The target is SixA, a phosphohistidine phosphatase from Desulfovibrionaceae, or possibly one domain of it.

Target sequence: MELYLMQHGACLSEDIDPARPLSPVGSDTAAKAGRTLRAFGVRPGLIVSSPKLRARQTAAIVARELEYPAAQLAVHDSLNPMGKPDEALSLLKEAWDAESVLLVGHLPHLNHFVSRLACRSGEVNLSVENAGLTRIDLTQPLPGQGRISWHIKPFLYTLLK

Its site is mostly helical. One stretch presents Pro24, Val25 and Asp28, another runs from Arg56 through Gln57, Ala60 and Ile61 to Arg64, and Ala70 lies nearby. Loops contribute Leu12, Ile16, Asp17 and Leu73.

The binder is a helical miniprotein of 83 residues, starting as: SDELIDKIMKEVLEEIAEDYEKWYEKNKEKYGKNPDEMMALFKRMLETDVDVAVNDGKVDPNNAEEIREFLLEQVEKYIKRSQ

Structure prediction before any mutation:
């Protein structure tokens, strides 16, 4: 499985909007992340986000850039900020036939999930920014079976056209 | 029903414009030097809301492009009045 992990784009503070939607910059960065994936020839068979508005918005923007139908976007609670890595792993087991999956979530969960996939025990401290992308090549939906192929910080999107 | 749709679209635009203005006021020192970039960012926020509304089943996918075009036109009129 080609697994793509993305943190939601930058969002508004609660004092601006209690729903914490994406900020203008966060929306633009998410679009650039989608264009970057398109430029790499990435076509996810499945896009899943957390139920948080900022994650759903990020997934919708990326889906539009990838020509992925918005009505096919899925939501899963395991991708919430305090989600359990093993529940996200069970999501991948169920989605294994998709072969290429994009997950849109949050810290600290994304870092815990990368650690679960890449390590049988221990942690990977990956510096994940809003709209940052990580590719993991997963041979089986089991702990420690993931290889981190690359990680891209959003500032690099402006260098990739 | 077209009158109701137009009313909802205007209310959505007003909400997005208010959020954008509050965000801009807090961030203008960092981002406020290129008017064309700021317009593109505002348009991106608006398109995001339409995309989510389609996903939630609130907007018919067949109407989404027409709705985006209408809202983008209103954004341009709104910003010209603010200048």
């Amino acid at each position: 499985m080609e697994l793509y992990l993305m943190q939601h784009g930058a969002c508004l503070s609660e004092d601006i909007d209690p729903a914490r939607p994406l900020s203008p910059v966060g929306s633009d960065t998410a679009a650039k992340a989608g264009r970057t994936l398109r430029a790499f020839g990435v076509r996810p068979g499945l896009i899943v986000s957390s139920p948080k508005l900022r994650a759903r918005q990020t997934a919708a923007i990326v889906a539009r850039e990838l020509e992925y139908p918005a009505a096919q976007l899925a939501v899963h609670d395991s991708l919430n900020p305090m989600g359990k890595p093993d529940e996200a792993l069970s999501l991948l087991k169920e989605a294994w036939d998709a072969e290429s999956v994009l997950l849109v979530g949050h810290l600290p969960h994304l870092n815990h999930f990368v650690s679960r996939l890449a390590c049988r025990s221990g942690e990977v401290n990956l510096s994940v920014e809003n709209a940052g992308l990580t590719r993991i090549d997963l041979t089986q939906p089991l702990p420690g079976q993931g290889r981190i192929s690359w990680h891209i910080k959003p500032f690099l999107y402006t260098l990739l056209k | 029903s077209d009158e109701l749709i137009d009313k909802i679209m205007k209310e959505v635009l007003e909400e997005i414009a208010e959020d954008y203005e509050k965000w801009y006021e807090k961030n203008k020192e960092k981002y406020g030097k290129n008017p064309d970039e700021m317009m593109a960012l505002f348009k991106r926020m608006l398109e995001t809301d339409v995309d989510v509304a389609v996903n939630d089943g609130k907007v018919d996918p067949n109407n989404a492009e027409e709705i985006r075009e209408f809202l983008l036109e209103q954004v341009e009129k709104y910003i010209k009045r603010s200048q």

Its first helix lies against the target's Pro24 and the loop around Asp17, while its second reaches from Pro24 across to Arg64 and Ala70. All structures here are models, and the effects on binding are estimates that no experiment has tested.

Round 1 is Asp19Leu + Arg81Glu. Asp19, in helix 1, touches the target's Leu12 and the like-charged Asp17, while Arg81, in helix 3, has no steady partner. The variant is predicted to bind more tightly and becomes the working design. The binder shifts, leaving Leu19 without lasting contact and Glu81 near target Asp17. Binder Asp6 and Lys33 gain salt bridges to target Arg64 and Asp28, while some helix 1 packing is lost. The repositioning may explain the gain, but neither edit can be credited alone.

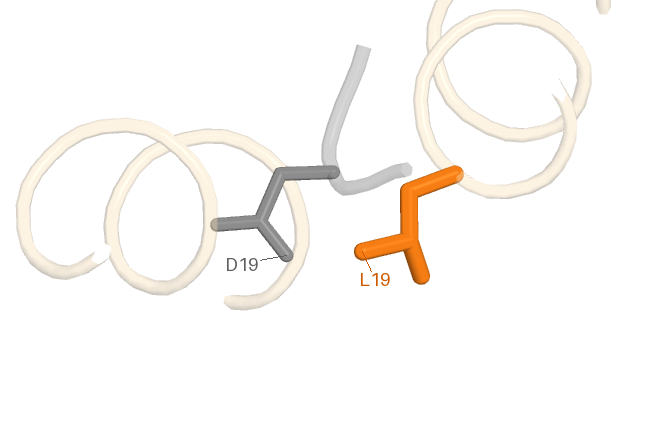
Asp19Leu, with the old binder laid onto the new pose, the old side chain gray and the new one orange; target residues, blue in close-ups, are too distant to appear. In every panel, a dashed line is a polar contact in that particular model; some don't hold up in repeat predictions, and the text doesn't count them.

Round 2, Lys33Asp, reverses the charge of the loop residue that pairs with the target's Asp28. This design is predicted to bind far more weakly and is dropped. The model cannot place it reliably, so there are no new contacts to read. Repulsion between the two aspartates is a plausible cause.

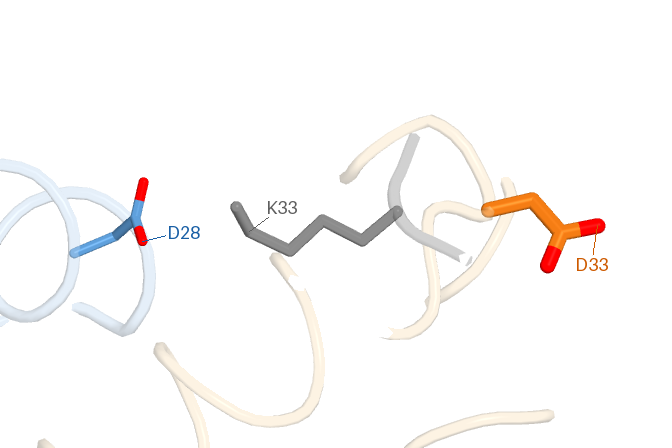
Lys33Asp beside target Asp28, with the variant laid onto the earlier pose.

In round 3 the edit is Asp51Tyr. Asp51, in helix 2, forms a salt bridge with the target's Arg64 and rests against Ala70. Predicted binding is much weaker, so aspartate stays. Tyrosine lies on target Ala60 and Ala70, and binder Asn55 loses its hydrogen bond to the Ala70 backbone. Contact with small alanines apparently cannot replace the charge pair.

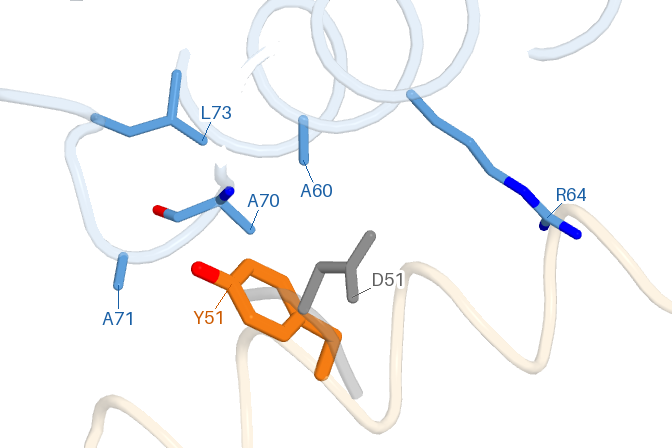
Asp51Tyr among target Ala60, Arg64, Ala70, Ala71 and Leu73.

Round 4 replaces the same partner of target Arg64 through Asp51Phe. Again the variant is predicted to bind far more weakly and is discarded. The ring meets the same alanines, Asn55 loses the same bond, and binder Glu47 comes off Arg64. Since phenylalanine lacks the hydroxyl, that group is unlikely to explain tyrosine's result.

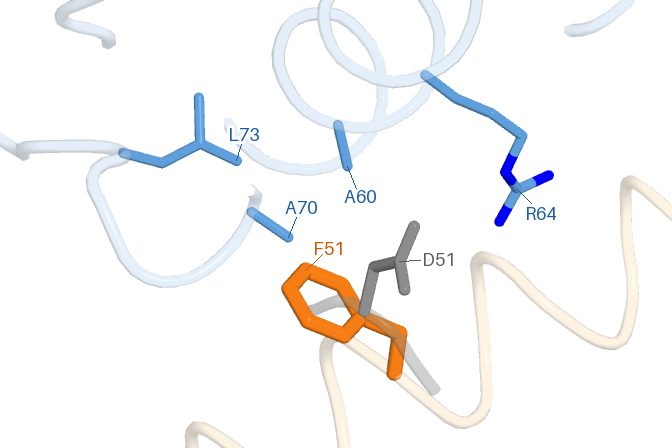
Asp51Phe with target Ala60, Arg64, Ala70 and Leu73.

Round 5 makes Asn55Glu, one turn along helix 2, where asparagine hydrogen-bonds to the backbone of target Ala70 and Leu73. The prediction is much weaker binding, and the edit is set aside. No dependable bound arrangement emerges. An amide can donate hydrogen bonds to backbone carbonyls, whereas the longer, charged glutamate cannot, which may account for the loss.

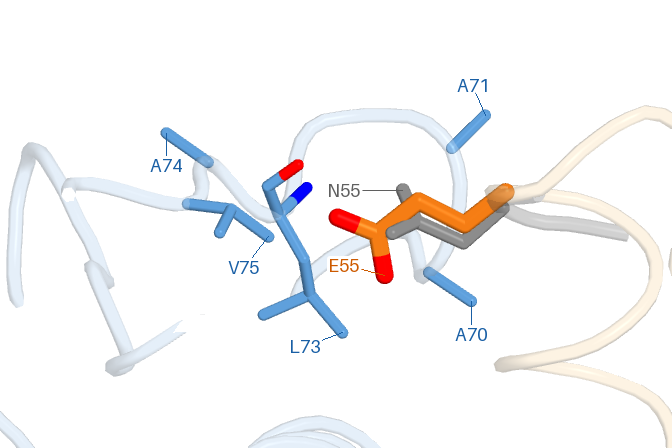
Asn55Glu laid onto the earlier pose, near target Ala70, Ala71, Leu73, Ala74 and Val75.

Round 6, Asp51Val, puts a small branched side chain in place of the aspartate touching target Arg64 and Ala70. It is predicted to bind far more weakly than the working design. Valine only grazes target Ala60 and Ala70, and binder Arg44, Glu47 and Asn55 all lose contacts. Bulk alone therefore seems not to be the problem at position 51.

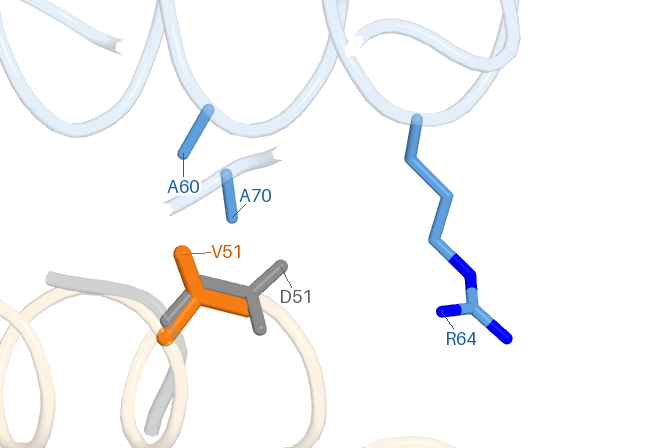
Asp51Val facing target Ala60, Arg64 and Ala70.

Round 7 combines Asp51Met + Asn55Arg, replacing the partners of target Arg64 and of the Ala70 and Leu73 backbone. The pair is predicted to bind more weakly and is not kept. In a shifted pose, Met51 brushes target Ala60 and Ala70, while Arg55 still bonds to the Ala70 backbone. Binder Arg44 gives up a salt bridge with target Asp28 and approaches the like-charged Arg64. Poorer charge matching is a likely cost, though the edits cannot be separated.

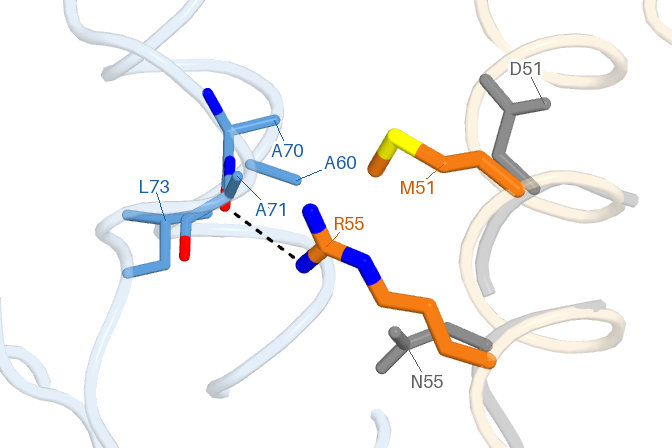
Asp51Met + Asn55Arg near target Ala60, Ala70, Ala71 and Leu73, with the old binder laid onto the new pose.

Round 8 tries Asp51Leu, exchanging the partner of target Arg64 for a nonpolar residue of similar shape. Binding is predicted to be far weaker, and the working design stands. Leucine sits against target Ala70, but neither it nor binder Glu47 rests on Arg64. This points to the missing carboxylate as the cause.

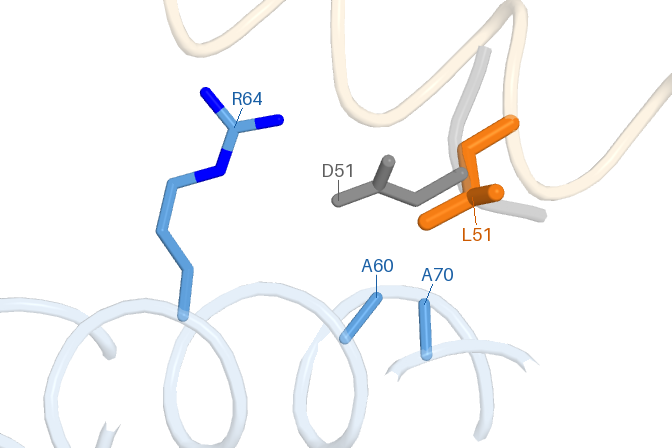
Asp51Leu with target Ala60, Arg64 and Ala70.

Round 9 is Leu41Ile, at a helix 2 residue lying on the target's Pro24. The variant is predicted to bind more tightly and is carried forward. Isoleucine keeps Pro24 and also touches target Asp28, although binder Asp6 loses its salt bridge and Asn55 its bond to target Leu73. Branching closer to the backbone may fit this surface better.

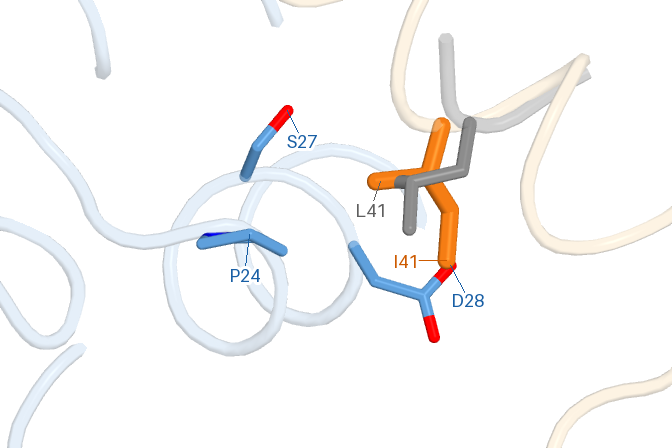
Leu41Ile against target Pro24, Ser27 and Asp28.

In round 10, Lys77Thr replaces a helix 3 lysine that pairs with the target's Asp17. Predicted binding is essentially unchanged, and lysine is retained. Threonine still touches Asp17, and binder Met38 and Met45 gain packing around target Pro24. Either the salt bridge contributes little or the new contacts offset its loss.

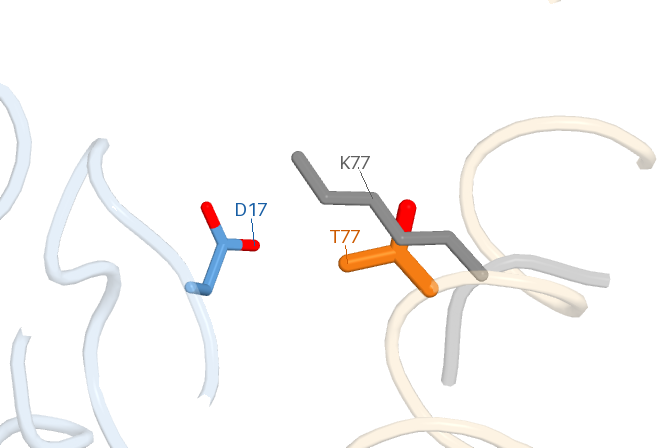
Lys77Thr beside target Asp17.

Round 11 repeats Asp51Leu, now with Ile41 present and the aspartate still contacting target Arg64 and Ala70. Once more the design is predicted to bind far more weakly and is dropped. Leucine hardly reaches Ala70. Binder Glu47 forms a salt bridge with Arg64, but this neighboring acid apparently cannot stand in for Asp51.

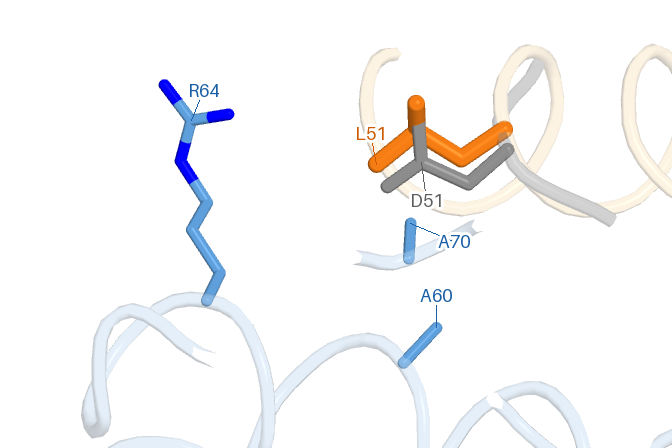
Asp51Leu in the Ile41 design, with target Ala60, Arg64 and Ala70.

Round 12, Asp56Tyr, alters the helix 2 residue salt-bridged to the target's Arg56. Weaker binding is predicted, so aspartate remains. The binder adopts a different pose, with tyrosine against target Thr29, Pro154 and Phe155. The original charge pair probably helps set its orientation.

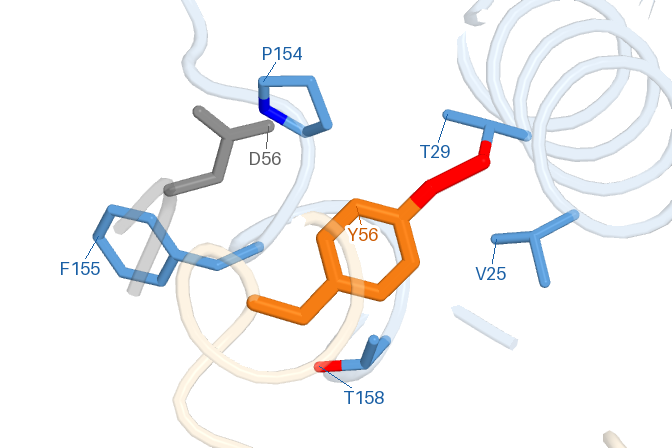
Asp56Tyr near target Val25, Thr29, Pro154, Phe155 and Thr158, with the old binder laid onto the new pose.

Round 13 makes Tyr31Pro at the end of helix 1, where tyrosine covers the target's Pro24 and Val25. Predicted to bind more tightly, this becomes the working design. Proline keeps those contacts and adds target Asp28, while binder Trp23 meets Pro24 and Glu81 meets target Leu12. A compact side chain may let the surfaces settle together. Binder Lys33 loses its salt bridge to Asp28, suggesting that the bridge is dispensable, and also moves away from the target's like-charged Lys32.

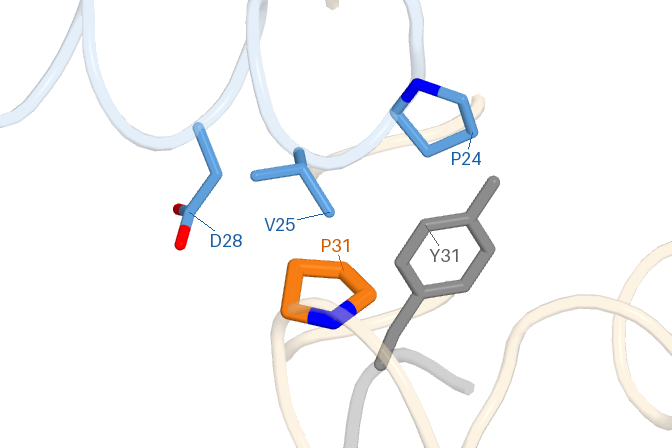
Tyr31Pro with target Pro24, Val25 and Asp28, the old binder laid onto the new pose.

Round 14 follows with Pro31Leu, replacing the proline that touches target Pro24, Val25 and Asp28. The result is predicted to bind more tightly still and is adopted. Leucine covers Pro24 and Val25, and binder Lys33 again pairs with Asp28, close to target Lys32. Leucine may preserve the advantage of an aliphatic group smaller than tyrosine while suiting a helix better than proline.

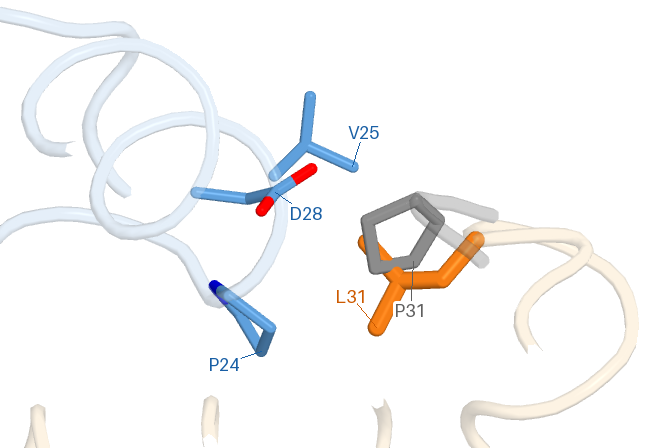
Pro31Leu against target Pro24, Val25 and Asp28.

Round 15 is Trp23Phe, at a helix 1 residue resting on the target's Pro24. The variant is predicted to bind more weakly, so tryptophan stays. Phenylalanine also touches Pro24, and binder Arg44 even gains a salt bridge with target Asp28. The contacts do not explain the loss, though the smaller ring may bury less surface.

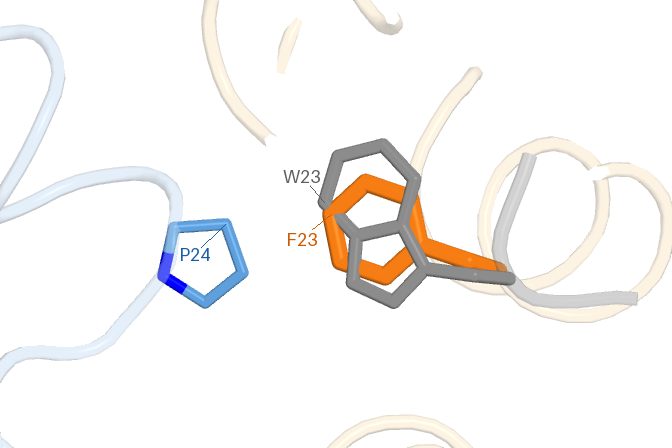
Trp23Phe beside target Pro24.

Round 16 pairs Asn27Phe + Asp51Leu. Asn27, in helix 1, only skims target Pro24, while Asp51 contacts target Arg64 and Ala70. The combination is predicted to bind more weakly and is rejected. Phe27 settles on Pro24, Leu51 touches Ala70, and binder Glu47 bridges to Arg64. Losing Asp51 is again the likely cost. The drop is milder than with Asp51Leu alone, but position 31 has also changed since then, so Phe27 cannot be given the credit.

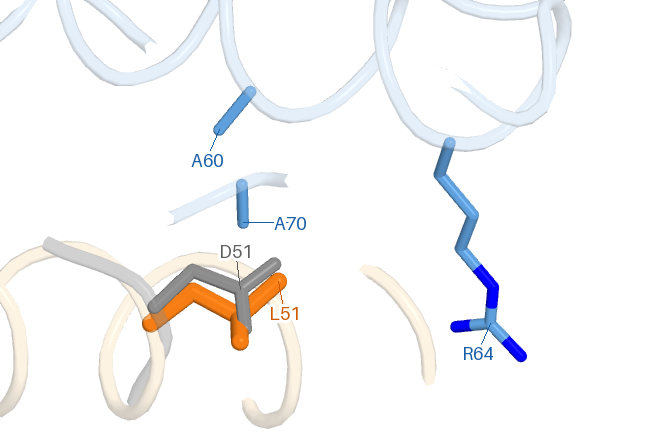
The Asp51Leu edit of this pair, with target Ala60, Arg64 and Ala70.

The best design comes from round 14. It carries Asp19Leu + Tyr31Leu + Leu41Ile + Arg81Glu, has a confidently modeled interface, and is predicted to bind far more tightly than the start.

Final sequence: SDELIDKIMKEVLEEIAELYEKWYEKNKEKLGKNPDEMMAIFKRMLETDVDVAVNDGKVDPNNAEEIREFLLEQVEKYIKESQ

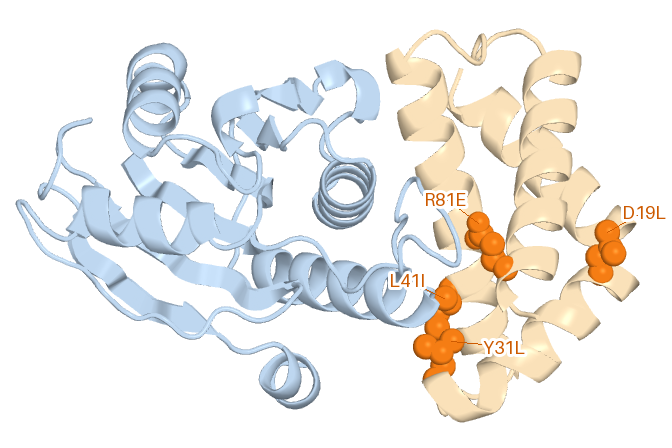
The final complex, with the target pale blue, the binder pale orange and the side chains that differ from the start as orange spheres.

The predictions favor a binder that surrounds the target's Pro24 and Val25 with nonpolar side chains: tryptophan over phenylalanine at 23, leucine over proline or tyrosine at 31, and isoleucine over leucine at 41. Further along helix 2 they favor polar partners, with binder Asp51 facing target Arg64, Asn55 bonding to the target's Ala70 backbone, and Asp56 facing target Arg56. Binder Met45 also touches Pro24, and Thr48, Asp49 and Val52 gather around target Gln57, though no edit tests them.

The changes to avoid, by these predictions, are an acid at binder position 33 or 55, tyrosine at 56, and, most consistently, a nonpolar or aromatic replacement for Asp51.